# A nanobody against a protein adenylyltransferase

The target was a protein adenylyltransferase, or possibly a single domain of one. Its binding site combined a largely hydrophobic helical face, flanked by charged residues, with a neighbouring strand and loop.

Target sequence: MDALRILKANEKEVKRKFGVRKIGIFGSYARGEEKERSDVDVLVEFEEPTFRNFMGLVFFLEELFDREVDLVTVKGLSPYIRPYVEREVVWSE

Starting nanobody (VHH) sequence: EVQLVESGGGLVQPGGSLRLSCAASGFTFSNFAMSWVRQAPGKGLEWVATINGKGSFIDYVDSVQGRFTISRDNAKKSLYLQMNSLRAEDTAVYYCARLSDFEVPNDEDDYKRGQGTLVTVSS

Predicted complex (target, then binder):
């Protein structure tokens, strides 16, 4: 499963439907090290975060990838891990 | 490690009530928003309700507004869902979920979901 390709193909809908400013893949799927059952790590920045948009996006992506999704917001990253995640992330755009 | 264990599901008649509980462990409970999510037989996941870490903000899906009440007890690390006026369409596996509080940074994945508890509303 090519998570980045799938995400790129759906970027406009994701942005419009869920108020997403930018979205990308990190973790094992970004490194090409994913296993058959690996969760997809997704980093998102919302224009205006709401719990409804966050949960809606999780469900949309889980259906899209047919895989569990670990959705993380840029604002939710701690200062300790932020630099590592931001260096690794491959943005859809 | 992070565990979310739901309980309180069962069989109930339309118009009845149930109270679901979720016991949380392995993380600082008050730092996270908590949600109830459900999956009806043969359907996708549906968000039901969310409460922020402090309990100061609550939101519901329209179909349960006025019938369901989400609450939390941060001292007991527990999340609750009081379900009243139950209908057949409320039949689902109900999951407890952890998500970002948006205002409290953390160094872990924001979203985690438990194993679920079955609620069946049938005459």
């Amino acid at each position: 499963m090519d998570a980045l390709r799938i995400l790129k193909a759906n970027e406009k809908e994701v942005k419009r439907k869920f108020g997403v400013r930018k979205i990308g893949i990190f973790g094992s799927y970004a490194r090409g090290e994913e296993k058959e059952r690996s969760d997809v790590d997704v980093l998102v920045e919302f224009e205006e975060p709401t719990f409804r948009n966050f949960m809606g996006l999780v469900f949309f992506l889980e259906e899209l990838f047919d895989r569990e999704v670990d959705l993380v917001t840029v604002k939710g990253l701690s200062p300790y891990i932020r630099p590592y995640v931001e260096r690794e992330v491959v943005w859809s755009e | 490690e992070v565990q979310l264990v739901e309980s309180g599901g069962g069989l109930v008649q339309p118009g009845g009530s149930l109270r679901l509980s979720c016991a949380a462990s392995g993380f600082t409970f008050s730092n996270f928003a908590m949600s109830w999510v459900r999956q009806a037989p043969g359907k996708g996941l549906e968000w039901v309700a969310t409460i922020n870490g402090k309990g100061s903000f609550i939101d519901y899906v329209d179909s349960v507004q006025g019938r369901f009440t989400i609450s939390r007890d941060n001292a007991k690390k527990s999340l609750y869902l009081q379900m009243n006026s139950l209908r057949a369409e409320d039949t689902a596996v109900y999951y407890c979920a952890r998500l970002s509080d948006f205002e409290v940074p953390n160094d872990e994945d924001d979203y985690k979901r438990g194993q679920g508890t079955l609620v069946t509303v049938s005459s």

Nothing was measured in a laboratory: every structure and every effect came from computational prediction. Residues are numbered sequentially along each chain, without an antibody numbering scheme.

In the starting model, the nanobody's three CDR loops surrounded target Phe51, its framework covered target Phe59, and CDR3 extended along the strand and loop. Each mutant was made from the best design so far, the incumbent, and compared with it. All mutations were in the nanobody.

## 1. Leu99→Gly/Pro105→Phe

Leu99→Gly/Pro105→Phe gave a worse predicted binder. In CDR3, Leu99 had rested on target Phe54 and Met55, while Pro105 grazed target Lys75, Gly76 and Leu77. The mutant could not be placed reliably on the target. Glycine removed a hydrophobic side chain and phenylalanine replaced a backbone-constraining ring, so either could have been responsible.

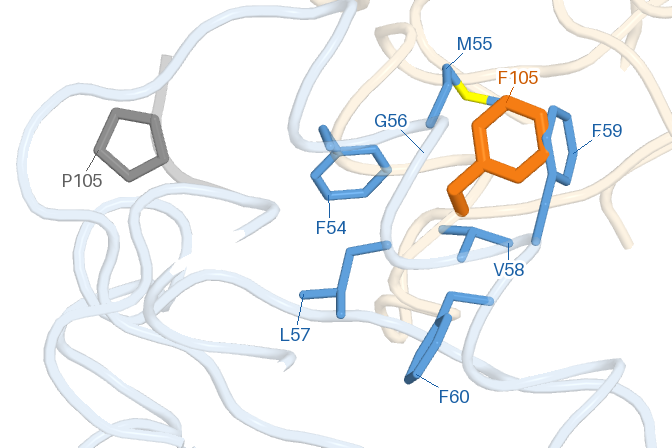
Pro105→Phe laid onto the earlier design's pose, with the old side chain gray, the new one orange and target residues, including Phe54, Met55 and Phe59, blue. Only one of the repeated predictions is pictured each time, with dashes for its possible hydrogen bonds; the discussion ignores those that don't recur across predictions.

## 2. Pro105→Leu/Tyr111→Lys

After Pro105→Leu/Tyr111→Lys, the nanobody was predicted to bind more loosely. CDR3 Tyr111 had lain against target Phe54, Met55 and Val58. A charged lysine would suit that nonpolar patch poorly, but no dependable pose emerged, and its effect could not be separated from that of Leu105.

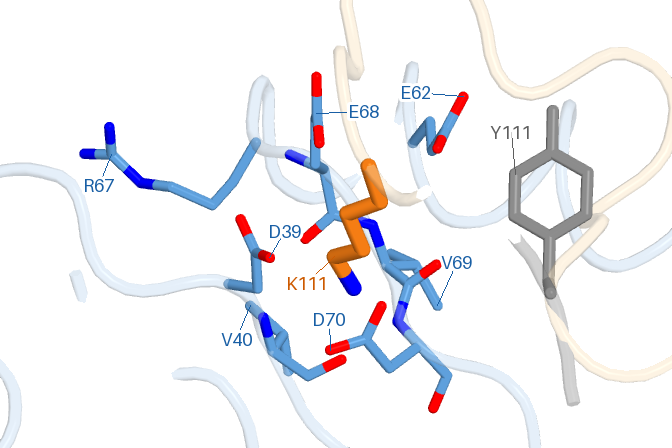
Tyr111→Lys laid onto the earlier pose, with target residues including Glu62, Glu68 and Asp70.

## 3. Ser100→Asp

With Ser100→Asp in place, the nanobody was predicted to underperform the incumbent. Ser100, in CDR3, had made only glancing contact with target Phe51 and Thr73. A carboxylate may have been costly to desolvate there, although the mutant's binding geometry remained uncertain.

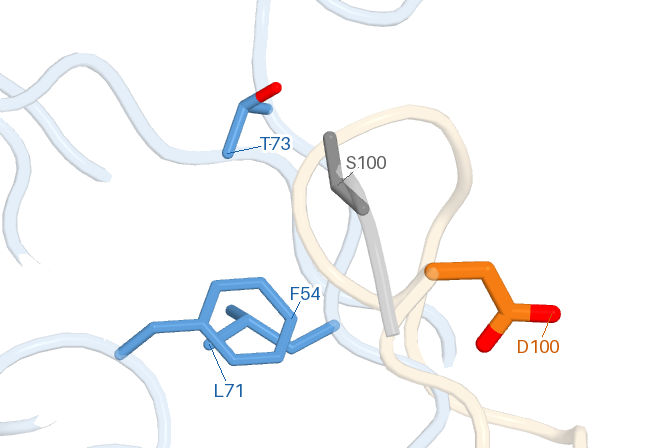
Ser100→Asp laid onto the earlier pose, with target Phe54, Leu71 and Thr73.

## 4. Asn106→Thr

Following Asn106→Thr, the modelled complex was less stable. This CDR3 residue had formed backbone-to-backbone hydrogen bonds with target Gly76 and Ser78. Such bonds require no particular side chain, and with no reliable pose for the mutant, the contacts did not explain the loss.

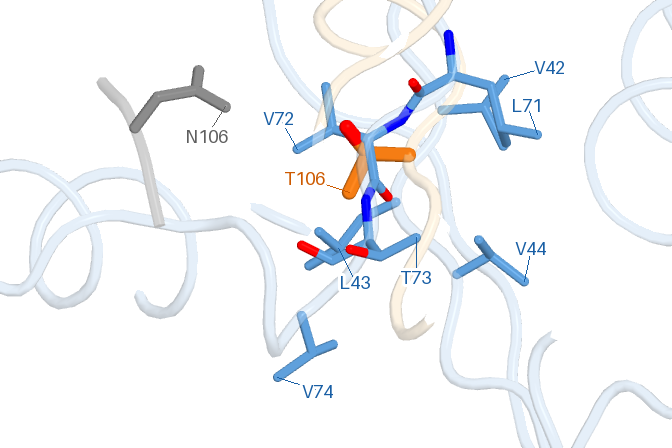
Asn106→Thr laid onto the earlier pose, with target residues including Leu71, Val72 and Thr73.

## 5. Tyr111→Pro

Tyr111→Pro produced a poorer binder in the prediction. It removed the aromatic ring that had covered target Phe54, Met55 and Val58. Proline also lacks a backbone NH and restricts the chain, so both packing and loop shape may have suffered. No trustworthy pose was available to distinguish these causes.

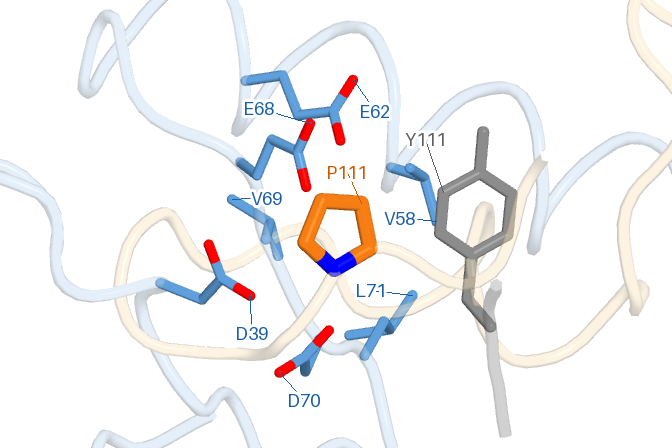
Tyr111→Pro laid onto the earlier pose, with target residues including Val58, Asp70 and Leu71.

## 6. Lys112→Asn

After Lys112→Asn, looser binding was expected. Lys112, at the end of CDR3, had only brushed target Asp70. Its positive charge may nevertheless have helped an acidic loop approach that carboxylate, though the mutant's placement was too uncertain to confirm this.

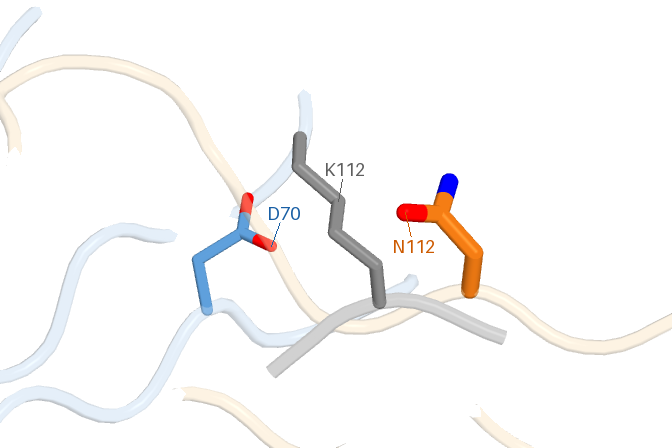
Lys112→Asn, shown with target Asp70.

## 7. Ala33→Val

Carrying Ala33→Val, the nanobody fell behind the incumbent in predicted binding. Ala33 of CDR1 had sat against the ring of target Phe51. The new contacts could not be established, but a branched side chain plausibly crowded a space suited to a methyl group.

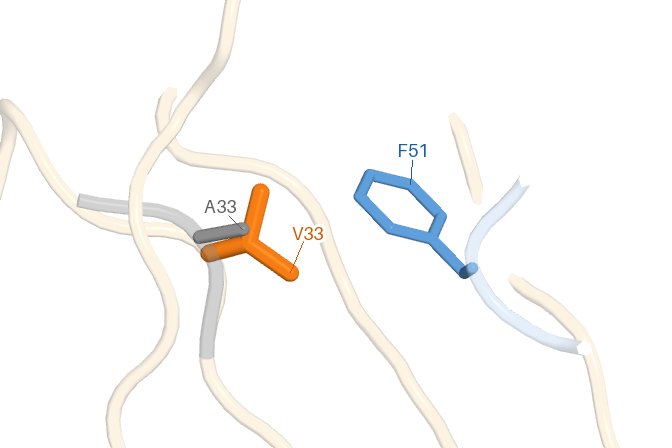
Ala33→Val, shown with target Phe51.

## 8. Leu99→Thr

Following Leu99→Thr, the complex was computed to be about equally stable, and the incumbent was retained. Threonine is smaller and more polar than the leucine that had met target Phe54 and Met55. The tolerance suggested that leucine was not essential in this background, although no reliable pose showed how threonine was accommodated.

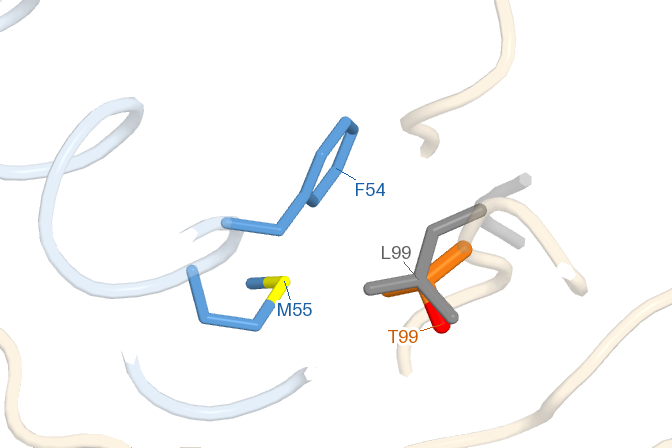
Leu99→Thr, shown with target Phe54 and Met55.

## 9. Ser35→Leu

Ser35→Leu made a worse predicted binder. Ser35 of CDR1 had no consistent contact with the target, and the mutant had no well-defined pose, so contacts offered no explanation. The larger side chain may have disturbed neighbouring nanobody residues.

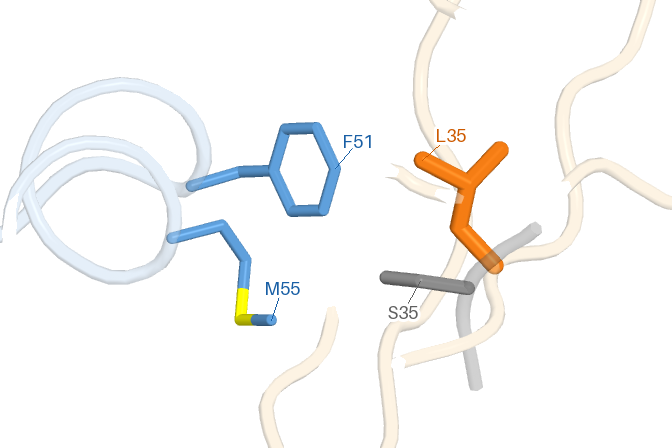
Ser35→Leu, shown with target Phe51 and Met55.

## 10. Ser35→Arg/Ser100→Asp

After Ser35→Arg/Ser100→Asp, predicted binding weakened. Charged residues replaced a serine with no steady target contact and another that skimmed target Phe51 and Thr73, and the resulting pose was unreliable. Asp100 had already been unfavourable alone, leaving the contribution of Arg35 unknown.

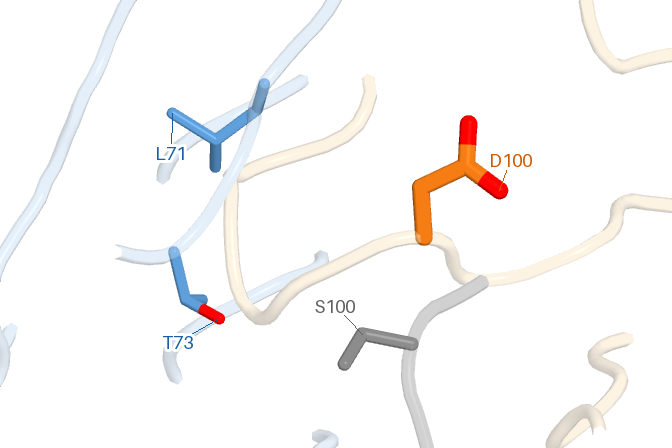
Ser100→Asp laid onto the earlier pose, with target Leu71 and Thr73.

## 11. Asn106→Ile/Tyr111→Asn

With Asn106→Ile/Tyr111→Asn in place, the nanobody was expected to bind less well than the incumbent. One mutation put a branched side chain on the backbone bonded to target Gly76 and Ser78. The other replaced the ring on target Phe54, Met55 and Val58 with a small amide. Lost aromatic packing would fit all the Tyr111 substitutions, but this pair gave no dependable pose and isolated neither change.

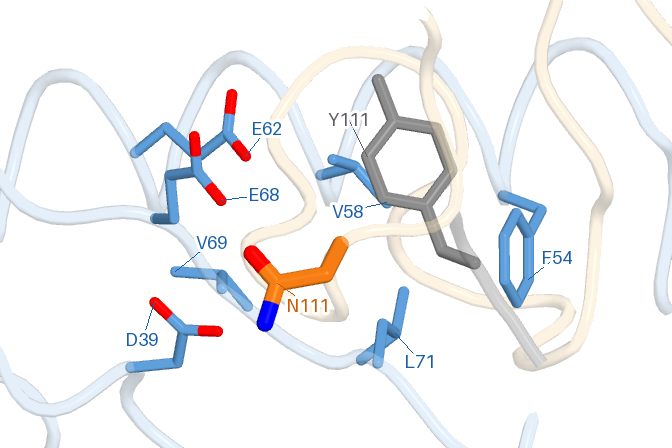
Tyr111→Asn laid onto the earlier pose, with target residues including Phe54, Val58 and Leu71.

## 12. Asn52→Trp

Following Asn52→Trp, the computed stability of the complex fell. Asn52 of CDR2 had formed part of the enclosure around target Phe51. The mutant's arrangement was unresolved, but an indole may have been too large for this already occupied space. The starting design remained the incumbent.

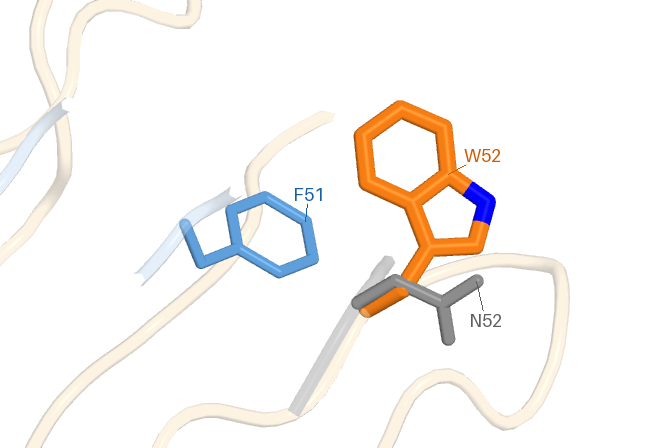
Asn52→Trp laid onto the earlier pose, with target Phe51.

## 13. Asn106→Thr/Asp110→Gly

Asn106→Thr/Asp110→Gly gave a far better predicted binder, which became the incumbent. Thr106 preserved the backbone hydrogen bonds with target Gly76 and Ser78. Further along CDR3, Asp110 had leaned on target Val72 and hydrogen-bonded to the backbone of target Thr73. Gly110 instead bonded through its own backbone to target Asp70, and the backbone of nanobody Tyr111 gained a bond to the same residue.

Glycine probably let the loop settle against the strand, while also removing a negative charge near an acidic surface. Because Thr106 alone had been unfavourable, comparison with mutant 4 pointed to Gly110 as the decisive difference. Whether glycine would have done as well beside the original Asn106 was not tested.

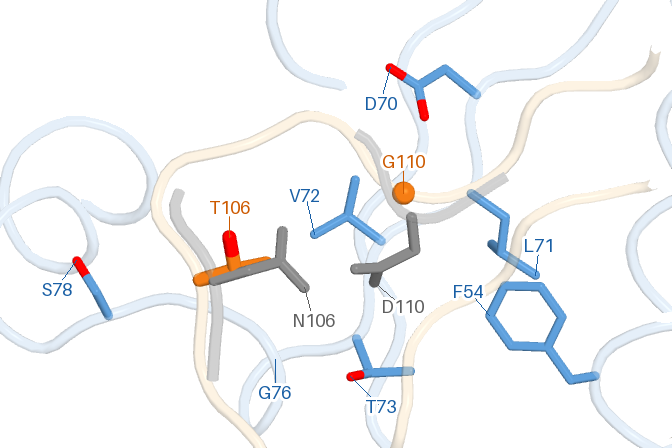
Asn106→Thr/Asp110→Gly, shown with target residues including Asp70, Val72, Thr73, Gly76 and Ser78.

## 14. Leu99→Phe/Pro105→Ala

After Leu99→Phe/Pro105→Ala, the nanobody was predicted to bind far more loosely. In the new incumbent, Leu99 reached target Phe51, Phe54 and Met55. Phe99 no longer engaged Phe51, and nanobody Tyr111 lost its contact with target Phe54. Ala105, like proline, only skirted the target from Lys75 to Ser78. The larger ring may have disrupted the hydrophobic cluster, although a cost from losing proline's rigidity could not be excluded.

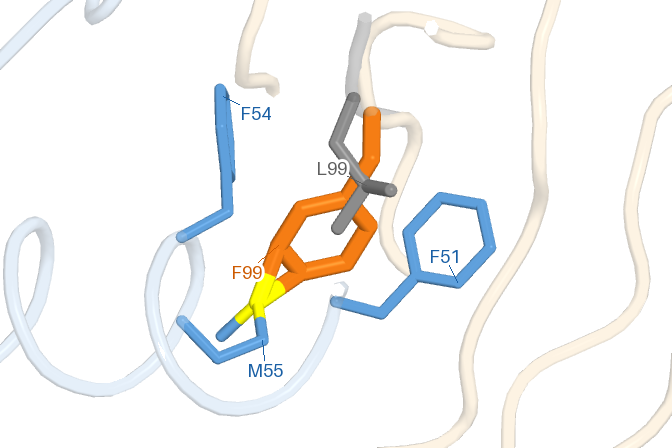
Leu99→Phe, shown with target Phe51, Phe54 and Met55.

## 15. Leu99→Val/Ser100→Trp

With Leu99→Val/Ser100→Trp in place, the nanobody trailed the incumbent in computed binding. Val99 kept target Phe51 and Met55 but lost Phe54. Where Ser100 had touched the surface lightly, Trp100 pressed against target Phe54, Thr73, Lys75 and Gly76. Meanwhile, nanobody Phe102 lost target Thr73, and nanobody Asp109 came close to the like charge of target Asp41. The added packing apparently did not repay these changes, though neither mutation could be blamed alone.

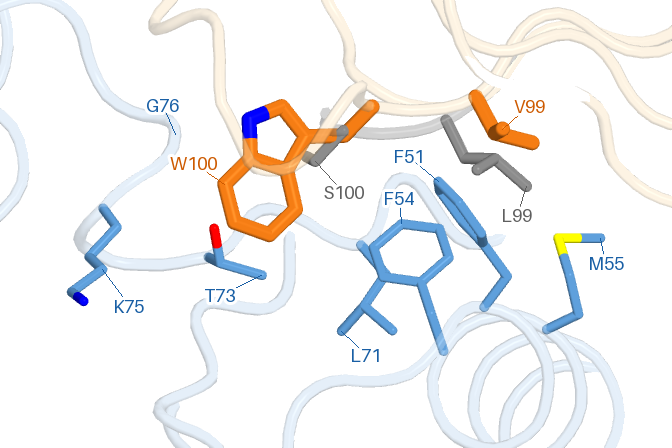
Leu99→Val/Ser100→Trp, shown with target residues including Phe51, Phe54, Met55 and Thr73.

## 16. Ser100→Leu/Asp107→His

Following Ser100→Leu/Asp107→His, the modelled complex was much less stable. Leu100 settled on target Thr73, replacing serine's light contacts across the helix and strand. In CDR3, Asp107 had hydrogen-bonded to target Ser78 and rested against target Ile81, whereas histidine merely lay against Ser78. The loss could have reflected those missing interactions, excess bulk at position 100, or both.

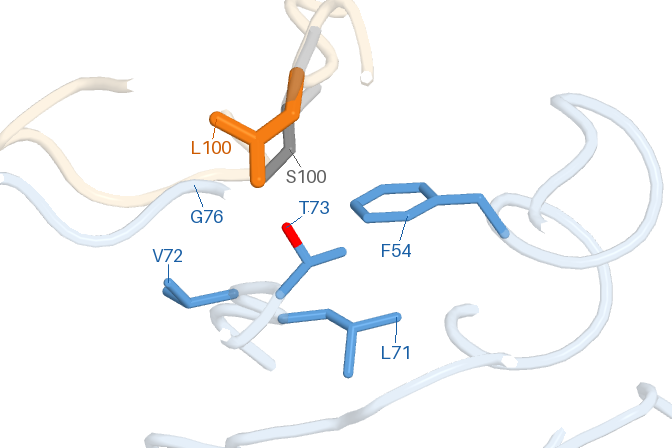
Ser100→Leu, shown with target residues including Phe54, Leu71 and Thr73.

## 17. Asp109→Gly

Asp109→Gly yielded a better predicted binder and was carried forward. Asp109 of CDR3 had lain directly against target Asp70, bringing negative charges together. Glycine made only faint contact with target Asp70 and Val72. Elsewhere, nanobody Trp47 gained contact with target Phe59, as in the starting model, and nanobody Phe102 reached target Phe46. Relief of repulsion was the simplest interpretation, perhaps aided by a more flexible backbone: a close contact need not be a favourable one.

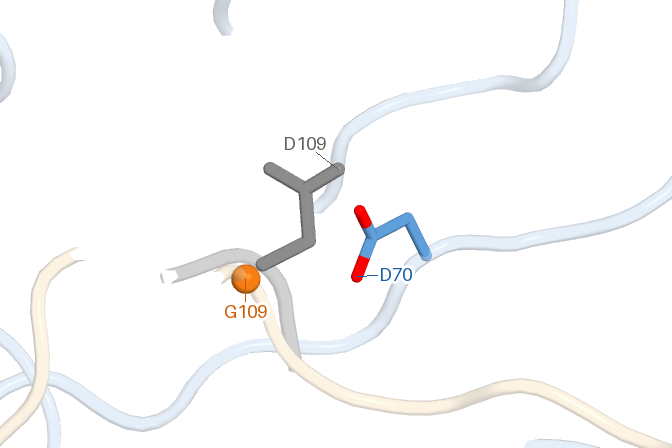
Asp109→Gly, shown with target Asp70.

## 18. Thr50→Ile

After Thr50→Ile, the nanobody was expected to bind more tightly, and the mutant became the incumbent. This CDR2 position met target Phe51 both before and after. Isoleucine retained threonine's β-branching but offered more hydrocarbon and no hydroxyl, which probably made it a better partner for the aromatic ring.

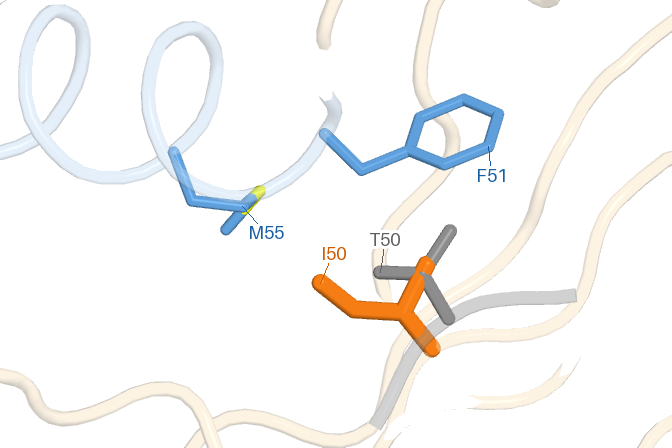
Thr50→Ile, shown with target Phe51 and Met55.

## 19. Pro105→Gln

With Pro105→Gln in place, the nanobody was predicted to outbind the incumbent, and the mutation was kept. Proline had only grazed the target from Lys75 to Ser78, whereas glutamine fitted against Gly76 and Leu77. Its longer, flexible side chain or freer backbone may have allowed the closer fit. Phenylalanine, leucine and alanine had appeared here only alongside other mutations, so a specific need for glutamine was not established.

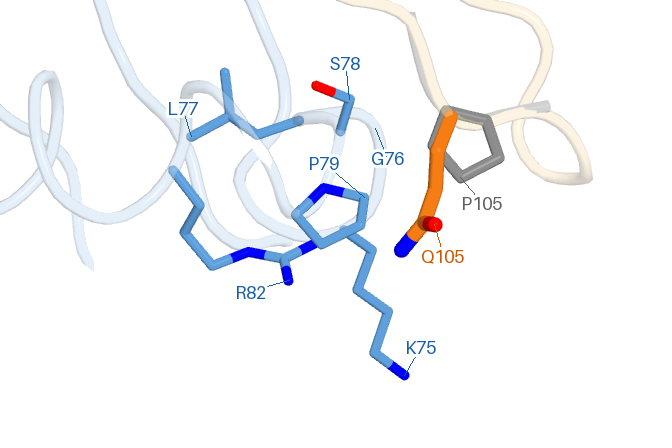
Pro105→Gln, shown with target residues including Lys75, Gly76, Leu77 and Ser78.

## The final design and the target's preferences

Mutant 19 was the best design overall. It carried Thr50→Ile/Pro105→Gln/Asn106→Thr/Asp109→Gly/Asp110→Gly, had a confidently modelled interface and was predicted to bind far better than the starting nanobody.

Final sequence: EVQLVESGGGLVQPGGSLRLSCAASGFTFSNFAMSWVRQAPGKGLEWVAIINGKGSFIDYVDSVQGRFTISRDNAKKSLYLQMNSLRAEDTAVYYCARLSDFEVQTDEGGYKRGQGTLVTVSS

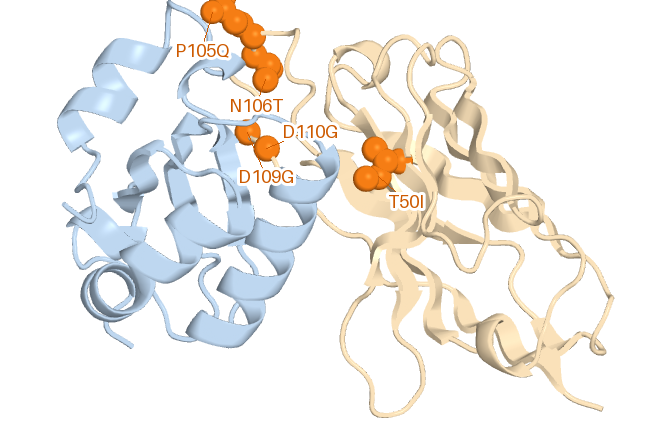
The whole final complex, with the target pale blue, the nanobody pale orange and the side chains that differ from the start as orange spheres.

The predictions favoured a close, largely nonpolar fit around target Phe51, supplied by nanobody Ala33, Ile50, Asn52, Phe57, Leu99 and Phe102. Position 33 did better small, and position 50 hydrophobic. Target Phe54 and Met55 were well served by a medium-sized residue at 99 and an aromatic one at 111, with a small serine retained at 100. In the framework, Val37, Leu45 and Trp47 covered target Phe59, while nanobody Asp59 and Arg113 formed salt bridges with target Arg52 and Glu62, respectively. These framework contacts and salt bridges were never tested by mutation, nor were Phe57 and Phe102.

Along the strand and loop, the predictions favoured recognition through the backbone. Glycines at nanobody positions 109 and 110 suited the approach to target Asp70, with the main chain of Tyr111 bonding to target Asp70 and Leu71. The backbone of Thr106 held target Gly76 and Ser78, flanked by Gln105 on target Gly76 and Leu77 and by Asp107 on target Ile81. The changes to avoid, on this computed evidence, were added bulk at nanobody positions 33, 35 and 52, loss of the Tyr111 ring or the Lys112 side chain, and acidic residues at 100, 109 or 110.